# Reviewing a minibinder against a Variovorax nucleoside 2-deoxyribosyltransferase

The starting design is an 89-residue minibinder that lays its first strand alongside a strand of the target, a nucleoside 2-deoxyribosyltransferase from Variovorax.

Target sequence: MEALAPFHAAHNAGTPRQIFQENMRMLRRADGVIANLAPFRGAEPDAGTVFEVGAAHALGVPVVAYGVGTGSYSDRVRALYGAIADERGVLRDRAGHIIEDWGLPMNLMLACAVPIEDDPVNALRKLKELLATN

Starting binder: MPRGGSSIIRVSLTEDGEVWIQLPMPEEMSEKEHAFLAALAREILSGDEDDDEEILREVVRELRKEFDDEEVEEVLRRFRRRFRRRRRR

Here is the predicted structure of the unmutated complex.
Amino acid sequence: MEALAPFHAAHNAGTPRQIFQENMRMLRRADGVIANLAPFRGAEPDAGTVFEVGAAHALGVPVVAYGVGTGSYSDRVRALYGAIADERGVLRDRAGHIIEDWGLPMNLMLACAVPIEDDPVNALRKLKELLATN
Amino acid sequence: MPRGGSSIIRVSLTEDGEVWIQLPMPEEMSEKEHAFLAALAREILSGDEDDDEEILREVVRELRKEFDDEEVEEVLRRFRRRFRRRRRR
């Protein structure tokens, strides 16, 4: 088996819509995905990556995440922005928005949707297992 | 937009059993890191070897076809610092 990874400036050319359409086309044709869900510009992973993970999941394309780091989502939010429990014990940020606190490593939609591995090696190994059962 | 718009690696198997890999944009990743991940994915997905050190030896061998020893060692150090160092225990 031989892998090819064409990645060059040419697929950066085009309008945002053309880029989106090409990315979606490639996603629909993929047999699997690994996704770096490391926090990006705050407590959350990159929004575009989250969108692609959600789309791949709905399409039935196996997805494995990595890069999330240790600890829970609420620990990460508290460390970055602060958090205060209200009278009922509900965690909130400074704007008063509830901070999800399920003990999961990230937002429940992502943490429930895809396996999470510590690094790209383990993510690729997990993906290999998933592809063997498809 | 290359900045985190797609931080996923898409994998496909061809009719001939080859593994197609789509990697993040070059601006987010050095040419050496890109080659490292591509070689890593090929070795893990299409190879028979389960041993981490054997896999890394094969990856290093592939990288040295395009990059000098210092460049390869730099990529390996960055990988180990970020992902592999915690796992040796």

Binder residues Ser7, Ile9 and Val11 make backbone hydrogen bonds along the target's Asp31 to Asn36. The binder's first helix rests against the target's Val121, Leu124, Arg125 and Lys128. Salt bridges join binder Arg10 to target Glu52, and binder Asp52 to target Arg125.

All complexes here are models, and the binding outcomes are predicted from them, not measured. Every swap is in the binder.

## 1. R86D

Should the binder carry R86D, its predicted affinity will hold steady. Arg86, in the tail, only grazes the target's Thr70 and Asp118. Aspartate brings a like charge near target Asp119, apparently at little cost in this peripheral spot. The starting design remains the running best.

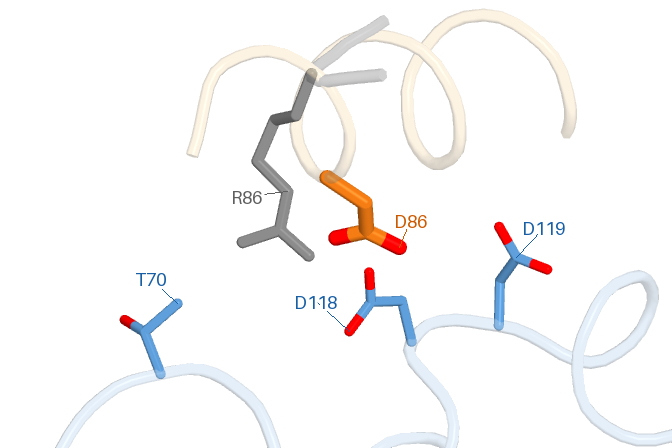
R86D near target Thr70, Asp118 and Asp119, with the old side chain gray, the new one orange and target residues blue. Here and below, any dashes link polar atoms that lie close in one sampled model; the text goes by what most predictions agree on, which may be fewer bonds.

## 2. S7T, I9Q, R86V

With S7T, I9Q and R86V, the modeled binder grips the target about the same. Thr7 loses serine's hydrogen bonds to target Asn36 and Thr49. Gln9 keeps the strand pairing and adds a hydrogen bond to target Tyr66, while Val86 finds no lasting partner. Gains and losses may cancel as the binder repositions. The swaps are dropped.

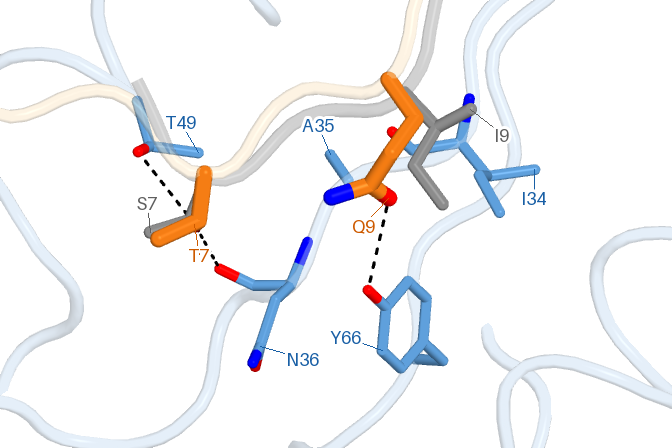
I9Q and S7T beside target Ile34, Ala35, Asn36, Thr49 and Tyr66.

## 3. G4Y, Q22T, H34V

Mutant G4Y/Q22T/H34V, modeled against the target: no real change in affinity. Tyr4 finds nowhere to settle, the shorter Thr22 pulls back from target Met26, and Val34 meets target Phe7 as histidine did. The running best stands.

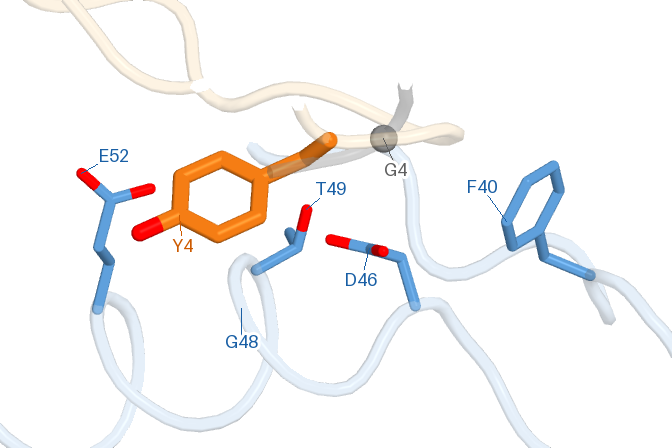
G4Y with target Phe40, Asp46, Gly48, Thr49 and Glu52.

## 4. S6E, V11I, W20E

It seems from the model that the S6E/V11I/W20E mutant binds more strongly than the running best. Glu6 gives up a hydrogen bond to target Glu52, and Glu20 loses tryptophan's contact with target Leu4. Ile11 keeps the strand pairing but leaves target Leu127. Although binder Phe83 now reaches target Tyr66, the contacts hardly explain the gain. All three swaps carry forward.

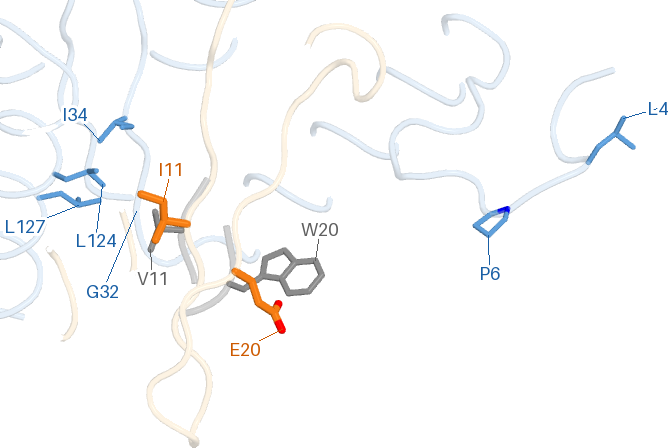
V11I and W20E with target Leu4, Pro6, Gly32, Ile34, Leu124 and Leu127.

## 5. L13F

Should the binder carry L13F, its computed affinity will rise. Leu13, at the end of the first strand, offered a backbone hydrogen bond to target Asp31. Phenylalanine keeps it and also lies against Asp31 and target Leu131. The larger ring probably covers nonpolar surface that leucine missed. The binder resettles, restoring its Leu45 contact with target Leu124, and this mutant becomes the running best.

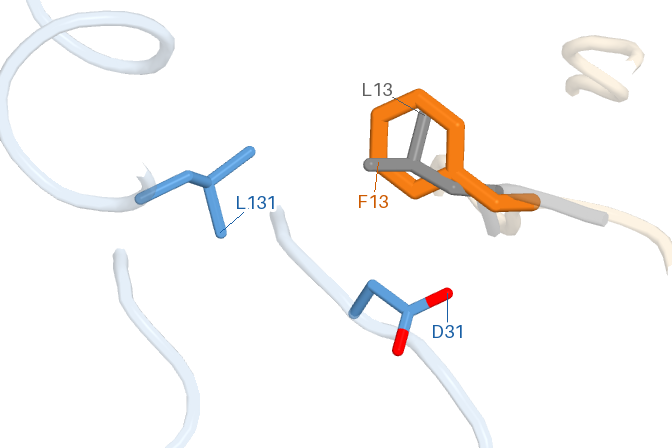
L13F beside target Asp31 and Leu131.

## 6. G5D, E27L, L45F

With G5D, E27L and L45F, the binder is predicted to grip the target far worse. Asp5 and Leu27, both in loops, merely brush target Asn36 and Phe7, respectively. In the first helix, Phe45 trades target Leu124 for Leu127 and Leu131. This mutant alone cannot apportion the loss, and it is discarded.

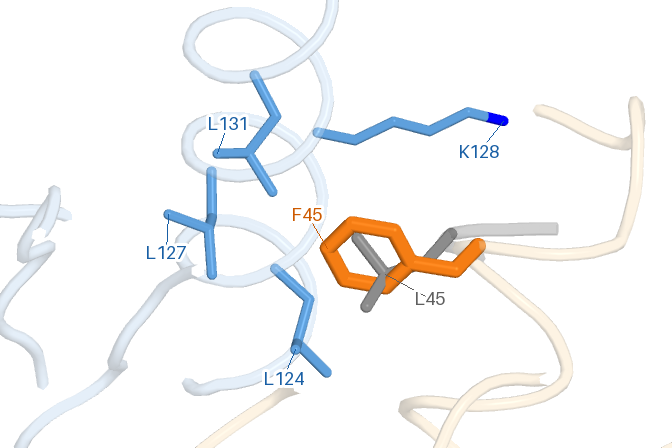
L45F with target Leu124, Leu127, Lys128 and Leu131.

## 7. L45F

Mutant L45F, modeled against the target: a loss in affinity. The ring again leaves target Leu124 for Leu127 and Leu131, while staying against Lys128. Leucine probably fits better between the helices, and the ring may crowd the patch that binder Phe13 already covers. The loss is smaller than in mutant 6, suggesting that the other swaps there added to it. Leu45 stays.

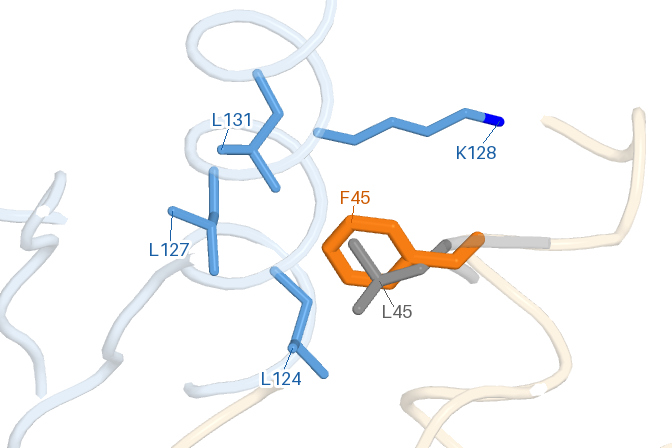
L45F alone, beside target Leu124, Leu127, Lys128 and Leu131.

## 8. R3V, I9M, R86K

The R3V/I9M/R86K mutant seems, in the model, to bind more strongly than the running best. Val3 makes a backbone hydrogen bond to target Asn23. Met9 keeps the backbone pairing with target Ile34 but loses the side-chain contact, and Lys86 has no stable partner. The binder moves, bringing its Leu37 and Leu40 onto target Pro120 and its Arg84 onto target Asp119. That seating may explain the gain, though no single swap can claim it. All three are kept.

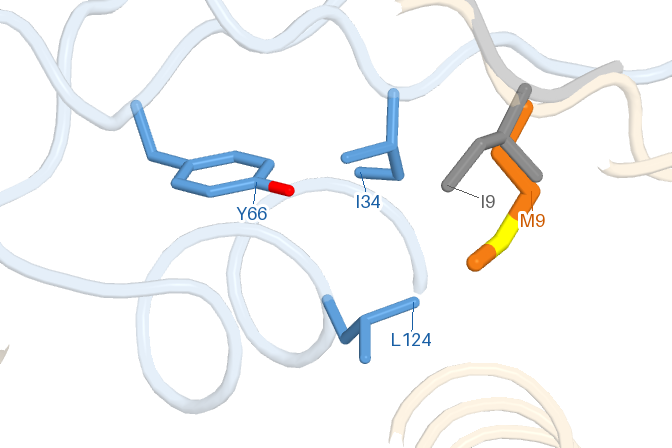
I9M with target Ile34, Tyr66 and Leu124.

## 9. G47V

Should the binder carry G47V, its predicted affinity will rise. This residue, in the loop after the first helix, makes the same backbone hydrogen bond to target Lys128 either way. The backbone bond to target Arg125 passes from binder Asp50 to Glu49, and binder Pro2 reaches target Phe40. Valine adds no contact of its own, so it may help by restricting the loop. It joins the running best.

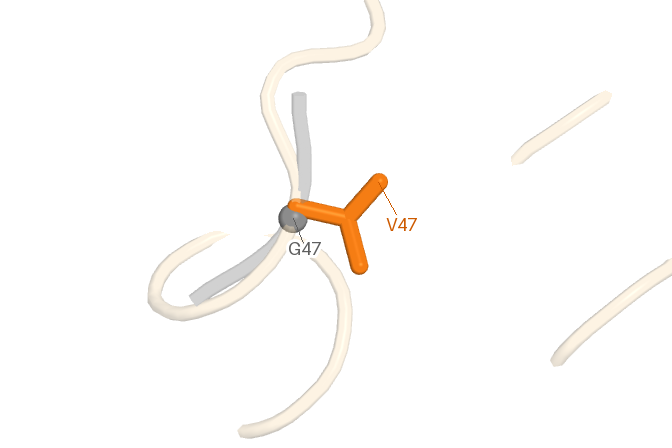
G47V, with no target residue close enough to be drawn.

## 10. D50P

With D50P, the modeled binder grips the target worse. Asp50 only skimmed target Arg125, and Pro50 takes over the backbone bond to it from binder Glu49. Binder Phe83 loses target Tyr66 and Asp119, although binder Arg82 gains a salt bridge to Asp119. Proline may distort the loop, and it removes a negative charge near a basic patch. Asp50 stays.

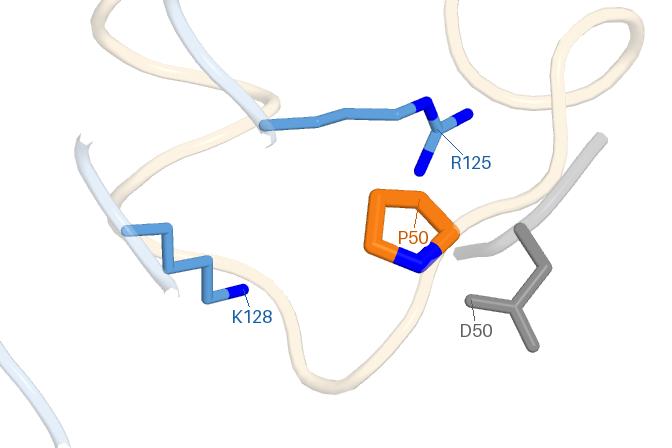
D50P beside target Arg125 and Lys128.

## 11. G5D

Mutant G5D, modeled against the target: a loss in affinity. Gly5 lay lightly against a surface that includes target Asp46 and Glu52. Aspartate meets target Phe40 instead, while binder Pro2 loses Phe40 and binder Gly4 loses a backbone bond to target Asn23. A larger, negative residue probably suits this acidic spot poorly, which also fits mutant 6. Gly5 stays.

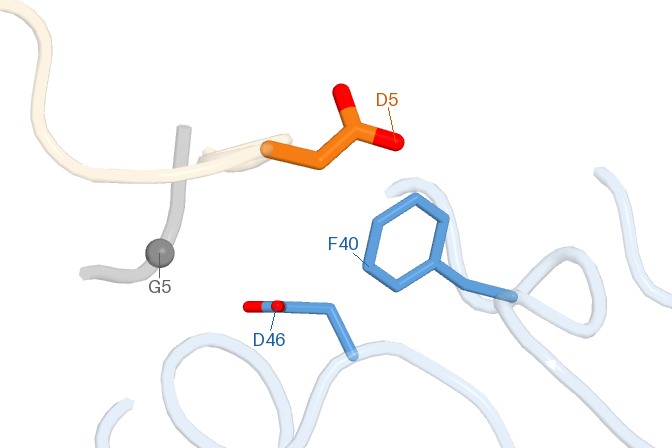
G5D near target Phe40 and Asp46, with the old binder laid onto the new pose.

## 12. I8V, E28G, K86R

It seems from the model that the I8V/E28G/K86R mutant binds far less strongly than the running best. Val8 keeps target Val33 and Glu52 and adds Ala35, while neither Gly28 nor Arg86 holds onto the target. Nearer the binder's N-terminus, links to target Phe40, Asn23 and Asn36 disappear. That segment may loosen, but the responsible swap is unclear. None is kept.

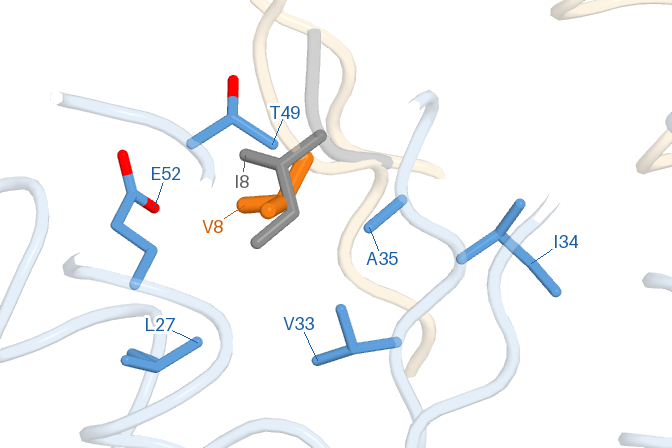
I8V with target Leu27, Val33, Ile34, Ala35, Thr49 and Glu52.

## 13. E20P, P24H, F83Y

Should the binder carry E20P, P24H and F83Y, its computed affinity will fall sharply. Positions 20 and 24 remain free of lasting contacts. Tyr83 meets target Tyr66, Asp119 and Pro120 as phenylalanine did, though neighboring binder Arg84 loses its packing against Asp119. The contacts explain little; proline, lacking a backbone NH, may disrupt the binder's second strand. The running best stands.

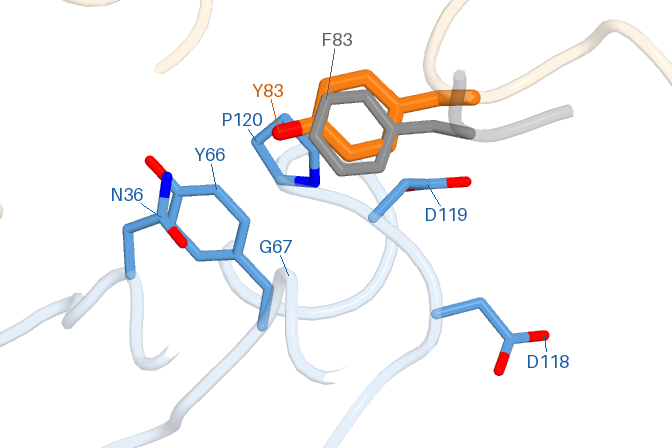
F83Y with target Asn36, Tyr66, Gly67, Asp118, Asp119 and Pro120.

## 14. S7G

With S7G, the binder is predicted to grip the target about the same. Glycine keeps the backbone bond to target Asn36 and replaces serine's packing with a backbone bond to target Thr49. The side chain appears to matter little. Binder Pro2 loses target Phe40 here too, so that loss alone is unlikely to explain mutants 11 to 13. Ser7 stays.

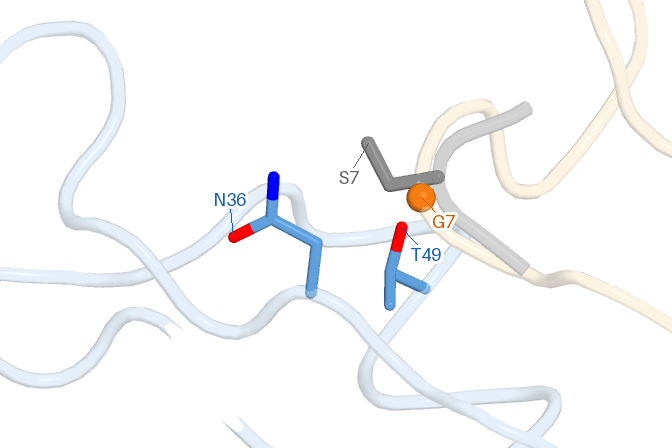
S7G beside target Asn36 and Thr49.

## 15. A41V, D50E, R84F

Mutant A41V/D50E/R84F, modeled against the target: a large loss in affinity. Val41 still meets target Leu124, and Glu50 makes a backbone bond to target Arg125. Phe84 gives up the salt bridge to target Asp119 and lies against Val121 instead. The binder is displaced, and its Leu37 leaves target Pro120. The lost charge pair and extra bulk at position 41 are both plausible causes. The swaps are dropped.

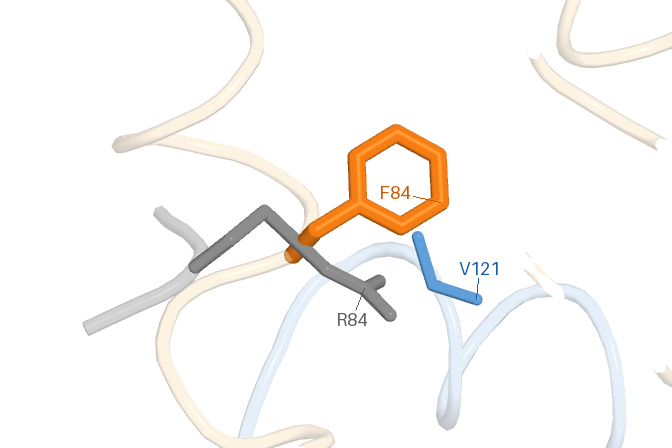
R84F near target Val121, with the old binder laid onto the new pose.

## 16. K86R

The K86R mutant seems, in the model, to bind about as strongly as the running best. Lysine only brushes target Asp118, and arginine makes no lasting contact. This points to I8V, E28G or the combination as the source of mutant 12's loss. Lys86 stays.

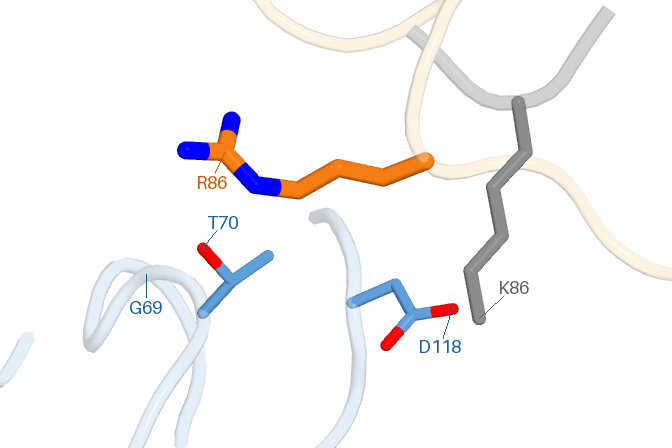
K86R with target Gly69, Thr70 and Asp118.

## What the target wants

The best design is mutant 9, carrying R3V, S6E, I9M, V11I, L13F, W20E, G47V and R86K. It is predicted to bind far better than the start, through a confidently modeled interface.

Final binder: MPVGGESIMRISFTEDGEVEIQLPMPEEMSEKEHAFLAALAREILSVDEDDDEEILREVVRELRKEFDDEEVEEVLRRFRRRFRRKRRR

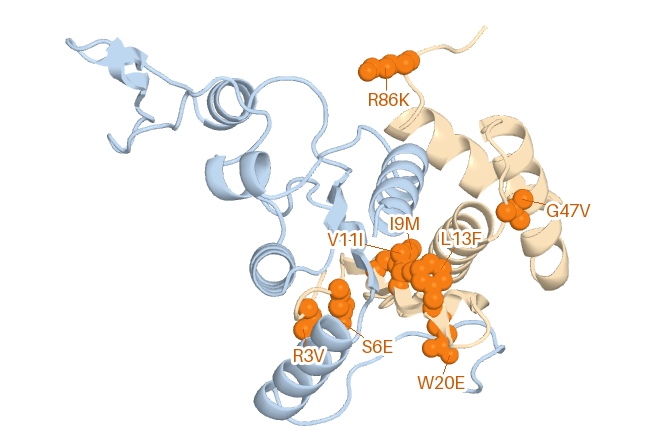
The final complex, with the target pale blue, the binder pale orange and side chains that differ from the start as orange spheres.

The predictions favor a binder strand paired along the target's Asp31 to Asn36, with an aromatic ring at binder position 13 reaching target Leu131. Along this strand, binder positions 7 and 9 appear to tolerate varied side chains. Binder Ile8 stays against target Val33, and binder Arg10 pairs with target Glu52.

Against the target helix that begins at Pro120, the favored design presents the aliphatic Leu37, Leu40, Ala41, Ile44 and Leu45, with Phe79 and Phe83 covering its Pro120 end. Valine is preferred to glycine at binder position 47. Binder Asp52 and Arg84 supply opposite charges to target Arg125 and Asp119, while binder position 86 seems largely indifferent.

The predictions disfavor aspartate at binder position 5, phenylalanine at 45 and proline at 50. Shortening Ile8, putting proline in the second strand and replacing Arg84 also call for caution, though each accompanied a large predicted loss only alongside other swaps.